# Side-chain recognition between a minibinder and an HNH endonuclease

The target is a bacterial HNH endonuclease, or possibly one domain of it.

Target sequence: MSHTRISPALRQAVAERSGHRCSYCQTAESITGSLFTVDHIVPESLGGQTALDNLCLACWECNLLKHDRIIATDPETGATVRLFNPNTQAWREHFSWQMVGLLIVGLTSTGRATVNAIRLNRPALVNARRLWIQIGSHPPQD

Its binding site is largely helical, combining aliphatic and aromatic side chains with charged residues and neighbouring loops. The binder is a helical miniprotein of 94 residues.

Starting binder sequence: MSRLSIEEILEEARDILAEEFLEQFEARIRARIREFKRELRARGITGPEEVREALEQFEEDLYDFLEDMINNMEPEYRRRALEIFRREFERALR

The predicted pose of the binder on its target:
């Protein structure tokens, strides 16, 4: 795994642009009490640059599950497609919340492939969402 | 079960996520090591000493990447994460 240090200013810009939420699962840093990581949308191993256009905020589990991938299989059609790109695509065009925010549903091939590849409905995350919904802290309004 | 305060609910959610992370952490470190070894072979780096040196550098780089996450975990989870990390790299360097 490549490791390029990101300046504090760049890290702050990435976090602010992402609304301090994971770009994939939309979980807020504030509700977890943890700082998230900066994800290279195109990994450094595939030539991705350490620049704002190629960086997004991601929780640690989503970052590790995404790994060095930029493509995945849409489980509905079997097609190989690009993973969701949070810097060029709108989350709401590819995903929606179901069950009052308990589940993320993919609306497009990219959305479905991303839900499956990054496991956006993994059991622990769904269980955490249930608790956050209970206290009125989930789902995101936007 | 009794009702939880907002702070207790937030703590429970953090524990759930930390446990999930640790349950998957071993497999993910192992997978990253396998992938790194494949990359070395693809680059023609196969000598035992060259591979060992590359793995040692990879271990340092991966730890530097994970350091902030690990150090911000509650002590029990941090200890478990470090134990898994160390064990997987010891296995890989054998």

At the start, binder helix 1 runs from the target's A124–I135 helix across to target E61, L64 and H67, while binder helix 2 lies against target W60. All structures and binding outcomes here are computational estimates, and none has been measured. Each candidate adds mutations to the running best, initially the starting design, and is compared with it.

## 1. E20K/R32K

E20K/R32K is a poorer predicted binder than the start and is not kept. Binder E20 forms a salt bridge with target R122, although it also lies near the like-charged target E61. Lysine loses that bridge and retains only the contact with target A124. Further along helix 1, K32 merely grazes target H67, against which the arginine rested. The broken ion pair is a plausible cause, but the mutations are not tested separately.

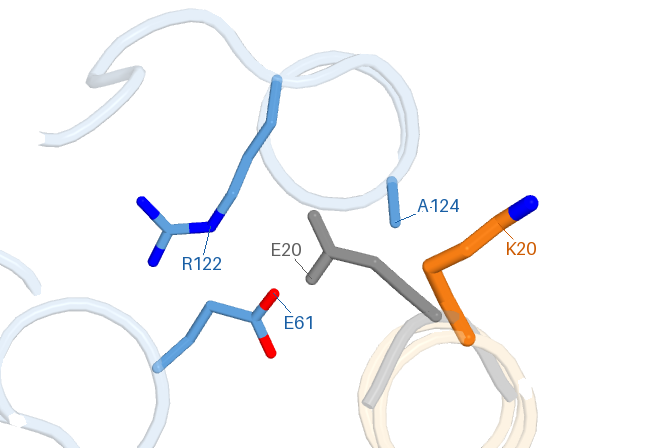
Binder E20K beside target E61, R122 and A124, with the old side chain gray, the new one orange and target residues blue. These views use one predicted model apiece and draw its polar contacts as dashes; the text follows the consensus of the predictions, so the two can differ.

## 2. L10I/F58W

With L10I/F58W, predicted binding is essentially unchanged, and the start remains the running best. Isoleucine at binder position 10 meets target I135 as leucine does, preserving a nonpolar contact. On binder helix 2, either aromatic residue at position 58 only brushes the target's N-terminus. Elsewhere, binder N72 gains a hydrogen bond to the backbone of target G33, while binder L66 leaves target W60.

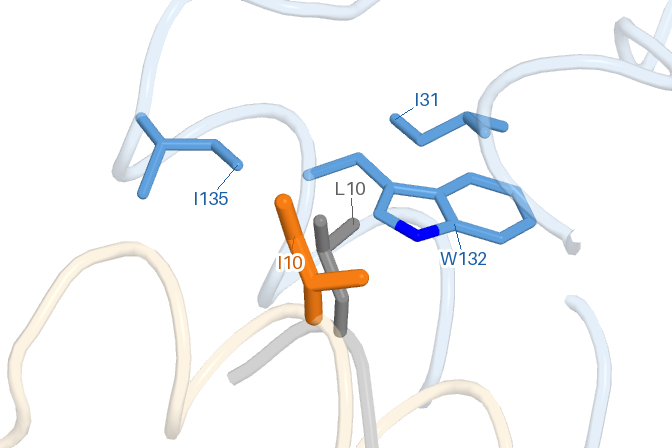
Binder L10I with target I31, W132 and I135.

## 3. I6V/E12R

The candidate I6V/E12R is neither a better nor a poorer predicted binder and is set aside. Near the start of binder helix 1, the smaller valine still reaches target I135. Binder position 12 lies against target L131 with either charge, which suggests that this contact uses the side chain's hydrocarbon stem more than its tip.

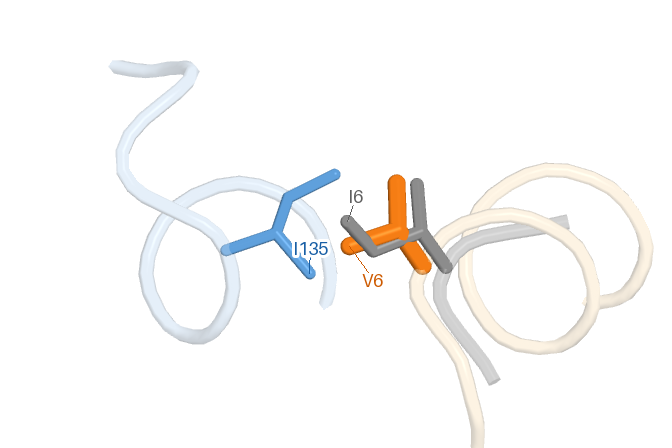
Binder I6V beside target I135.

## 4. A13M/D61H

A13M/D61H gives a far poorer predicted binder and is dropped. Binder A13 points its methyl group into a cluster of target A128, L131 and W132. Methionine keeps these neighbours and reaches target I31, but binder L17, a helical turn away, loses target W132. On helix 2, binder position 61 is in marginal contact before and after. The longer residue at position 13 may be wedging apart closely fitted surfaces, although a cost from histidine cannot be excluded.

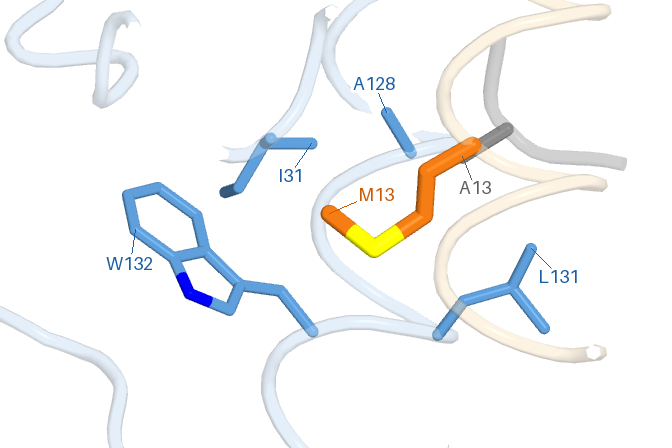
Binder A13M among target I31, A128, L131 and W132.

## 5. L10D/D61N

The pair L10D/D61N makes a poorer predicted binder, so neither mutation is retained. Binder L10 rests on target I135, whereas aspartate only skims target I31, W132 and I135. Binder position 61 remains peripheral. A likely explanation is that a short, charged side chain gives up hydrophobic contact and finds no compensating partner on this nonpolar patch.

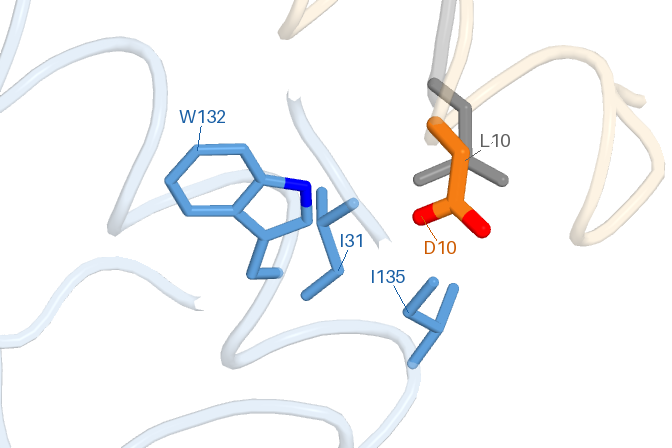
Binder L10D with target I31, W132 and I135.

## 6. L10F/R32A

L10F/R32A is a comparable predicted binder to the start, which stays the running best. Phenylalanine extends the reach of binder position 10 from target I135 to I31, W132 and S137 as well. Alanine at binder position 32 gives up target H67, and binder R28 and L66 lose their contacts with target L65 and W60, respectively. Gains and losses may cancel, or each may matter little.

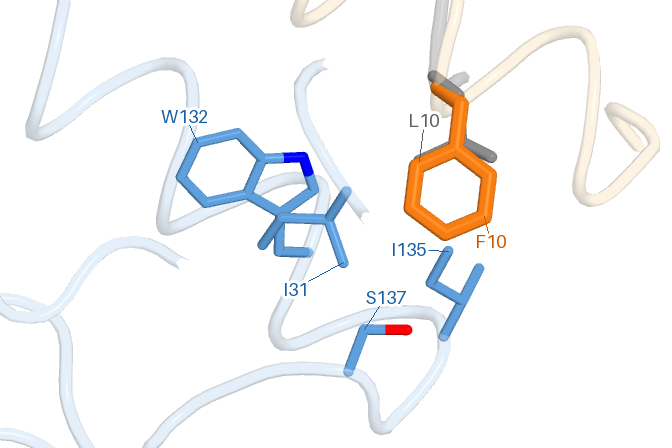
Binder L10F with target I31, W132, I135 and S137.

## 7. A13Y/L62E

A13Y/L62E is a far poorer predicted binder and is discarded. The binder cannot be placed reliably on the target, so there are no new contacts to interpret. Tyrosine may be too large for the space binder A13 occupies beside target A128, L131 and W132, in keeping with the methionine result. Binder L62 has no persistent target contact beforehand, but a charge there could disturb the binder's own fold.

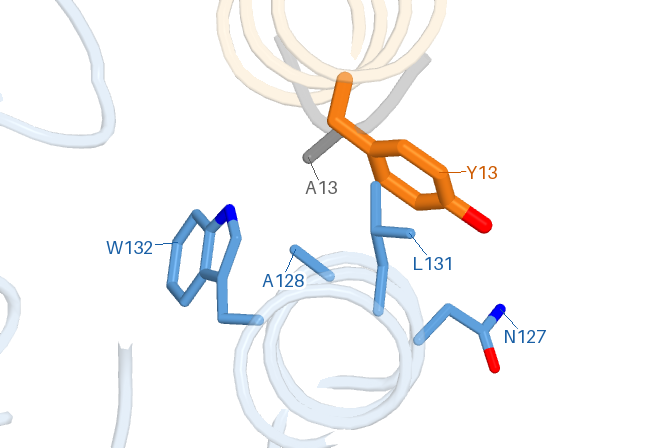
Binder A13Y with target N127, A128, L131 and W132.

## 8. F21L/F25M

F21L/F25M is a far better predicted binder and becomes the running best. In the middle of binder helix 1, F21 contacts target L64, while its leucine replacement lies against target W60 and E61. Binder M25 lightly touches target L64, where F25 has no lasting contact.

Nearby, binder Q24 now meets target E61 and L65, and binder R28 trades its salt bridge with target E61 for a hydrogen bond to the backbone of target L64. Replacing the rigid rings may let the helix settle more comfortably, though neither mutation can be credited alone.

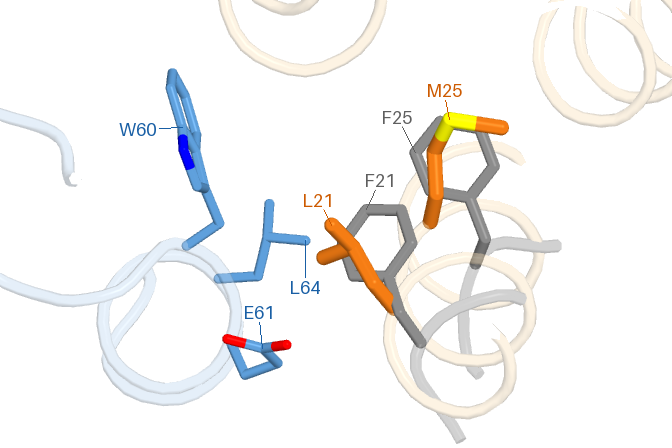
Binder F21L/F25M with target W60, E61 and L64.

## 9. L10V/R32Q

Adding L10V/R32Q leaves predicted binding about level, and the running best stands. Valine at binder position 10 makes only glancing contact with target I31 and I135. Binder R32, which now rests against target M1, gives way to a glutamine that just reaches target M1 and H67. Position 10 appears to accept nonpolar residues of several sizes, and arginine seems dispensable at position 32.

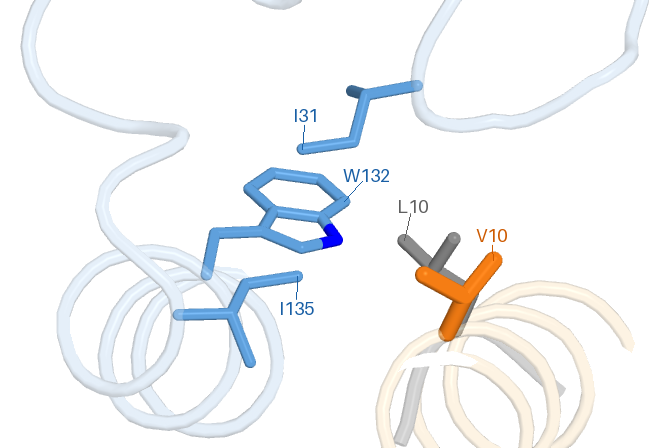
Binder L10V with target I31, W132 and I135.

## 10. I9E/D68F

The candidate carrying I9E/D68F is a far poorer predicted binder and is not kept. Binder I9 spans target L131 and I135, but glutamate holds only I135, and binder I16 also loses target N127. On helix 2, binder position 68 switches from target W60 to R11 and L35. A carboxylate is costly to strip of water against a hydrophobic surface, which may explain the decline, although the phenylalanine could contribute.

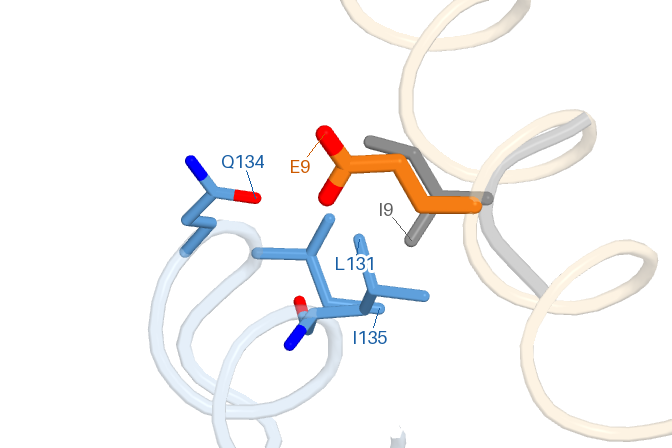
Binder I9E with target L131, Q134 and I135.

## 11. R28Q/F65W

R28Q/F65W yields a similar predicted binder and is not carried forward. Glutamine loses the hydrogen bonds from binder R28 to target H67 and the backbone of target L64. Tryptophan at binder position 65 keeps target M1 and adds L64, while binder R32 takes up a hydrogen bond to target H67. These new contacts may make up for those lost.

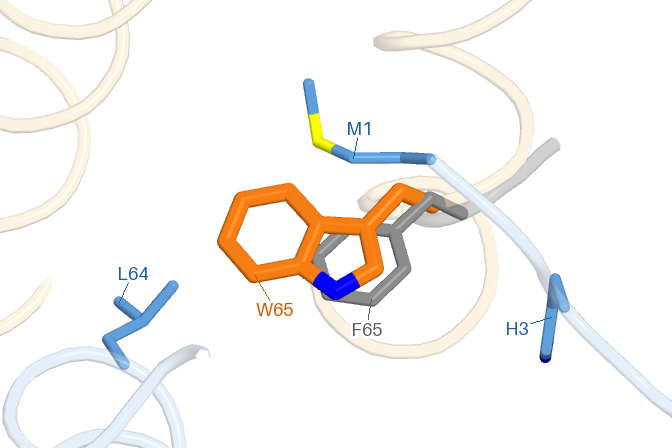
Binder F65W with target M1, H3 and L64.

## 12. L66V/M69R

With L66V/M69R, the design is a poorer predicted binder, and both helix 2 mutations are dropped. Valine loses the faint contact of binder L66 with target L64. Arginine at binder position 69 still lies on target W60 and also reaches L64, but binder D68 loses W60. The contacts alone do not settle the cause. Methionine may suit this nonpolar surface better than a charged residue, or the β-branched valine may weaken the helix.

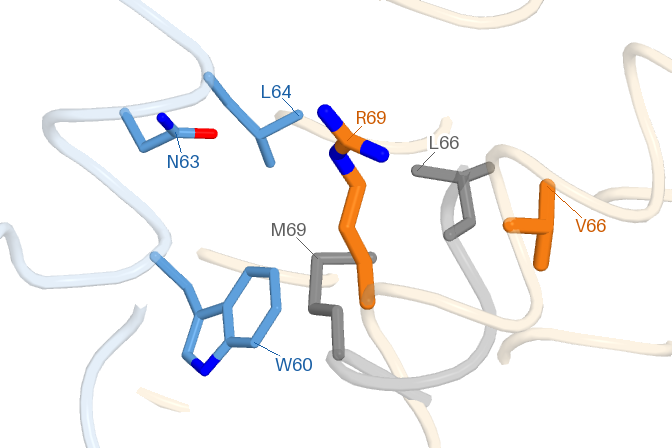
Binder L66V/M69R with target W60, N63 and L64.

## 13. R28Y/Y77H

R28Y/Y77H makes a better predicted binder, and both mutations join F21L/F25M in the running best. Tyrosine at binder position 28 gives up the backbone hydrogen bond to target L64, but lies against target M1, L64 and H67 and keeps a hydrogen bond to H67. Binder R32 now bonds to that histidine too. A ring with a polar tip plausibly suits this mixed surface. Binder position 77, on helix 3, has no sustained target contact in either form, though an indirect effect is possible.

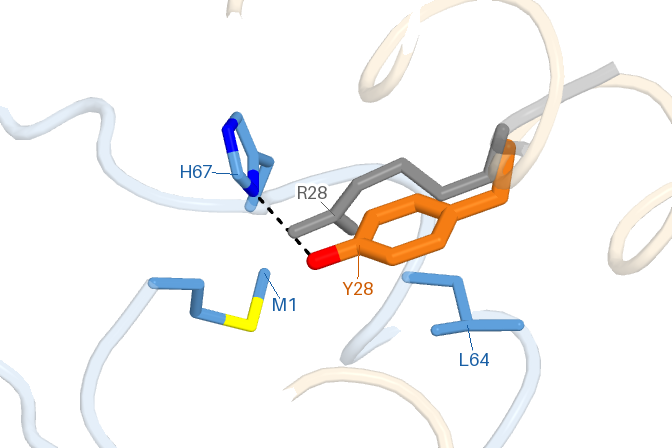
Binder R28Y with target M1, L64 and H67.

## 14. E11Q/Q24I

The pair E11Q/Q24I gives a better predicted binder and is carried into the running best. Isoleucine at binder position 24 preserves the glutamine's contacts with target E61 and L65 and adds L64. Binder position 11 does not engage the target before or after, and binder A13 loses target L131. Hydrophobic cover for the adjacent target leucines is a reasonable explanation, although Q24I is not tested alone.

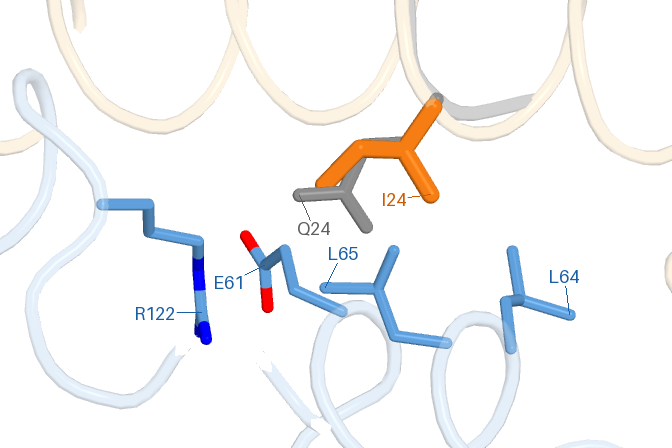
Binder Q24I with target E61, L64, L65 and R122.

## 15. A31R/D68E

Predicted binding holds about steady with A31R/D68E, so the running best is unchanged. Unlike alanine, binder R31 reaches target H67 and donates a hydrogen bond to the backbone of target L64. Binder position 68 goes from grazing target R5 to a salt bridge with target R11. However, binder Y28 and R32 both lose their hydrogen bonds to target H67, so the candidate may simply exchange polar interactions of similar worth.

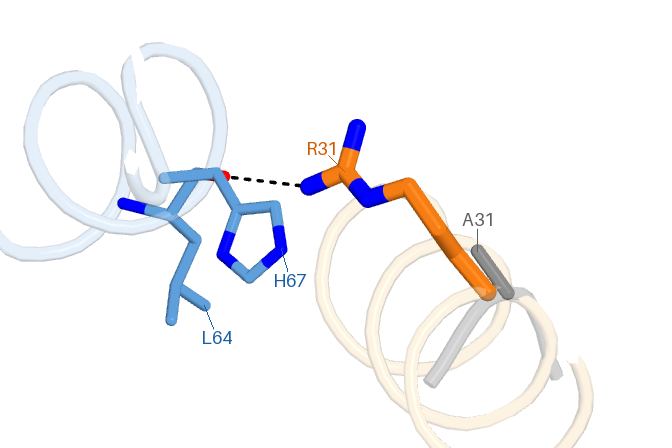
Binder A31R with target L64 and H67.

## 16. E35T/N72D

E35T/N72D is a roughly equivalent predicted binder and is set aside. Threonine removes the slight contact between binder E35 and target H67. On helix 2, binder D72 settles against target L35, which asparagine only brushes, and forms a hydrogen bond with its backbone. Binder Y28 and R32 again lose their hydrogen bonds to target H67, perhaps offsetting that gain.

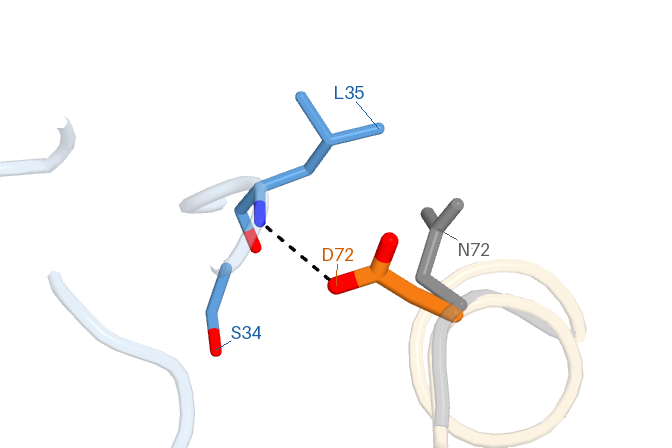
Binder N72D with target S34 and L35.

## 17. M25Q/F65Y

M25Q/F65Y is no better or poorer as a predicted binder and is not retained. Binder position 25 stays at the fringe of target L64, so methionine does not appear essential there. Tyrosine at binder position 65 keeps target W60, exchanges target M1 and L64 for H3, and forms a hydrogen bond with target N63. The polar gain may balance the lost nonpolar contact.

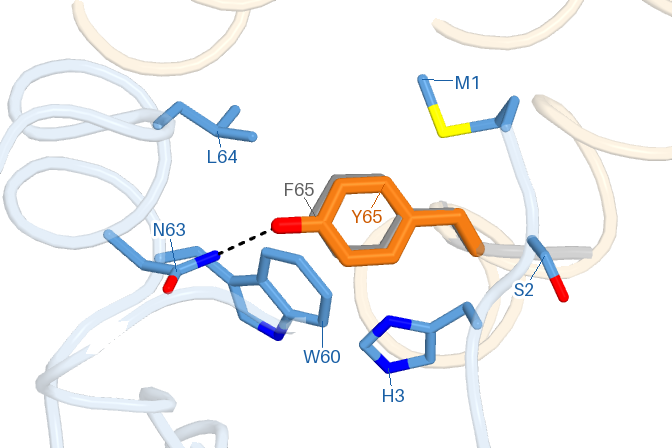
Binder F65Y with target M1, S2, H3, W60, N63 and L64.

## The resulting design and the preferences of the site

The best design overall is candidate 14, which carries E11Q/F21L/Q24I/F25M/R28Y/Y77H and is a far better predicted binder than the start. Its interface is modelled with confidence.

Final binder sequence: MSRLSIEEILQEARDILAEELLEIMEAYIRARIREFKRELRARGITGPEEVREALEQFEEDLYDFLEDMINNMEPEHRRRALEIFRREFERALR

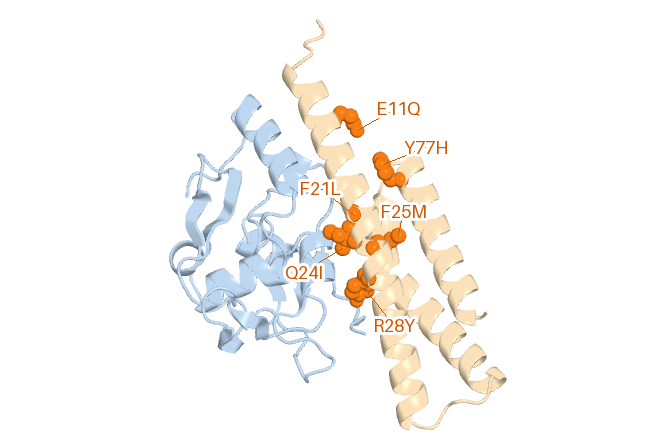
The whole final complex, with the target pale blue, the binder pale orange and side chains that differ from the start as orange spheres.

The predictions favor a closely fitted, mostly nonpolar face on binder helix 1. Binder I6, I9, L10, A13, I16 and L17 cover the target's A124–I135 helix. Position 13 appears to need a small side chain and position 9 a hydrophobic one, while position 10 accepts nonpolar residues from valine to phenylalanine. Glutamate at binder position 20 supplies a partner for target R122.

Around target W60, E61, L64 and L65, the favored designs have aliphatic residues at binder positions 21 and 24 and a flexible one at 25. Binder Y28 offers both a ring and a hydrogen bond to target H67. Binder helix 2 completes the cover of target W60 with an aromatic residue at 65 and methionine at 69.

Because the mutations come in pairs, these preferences are inferences. With that caution, the predictions argue against bulk at binder position 13, acidic residues at 9 or 10, charge reversal at 20, and valine at 66 combined with arginine at 69. Extra hydrogen bonds or salt bridges at the rim bring no clear predicted gain when other contacts are lost in exchange.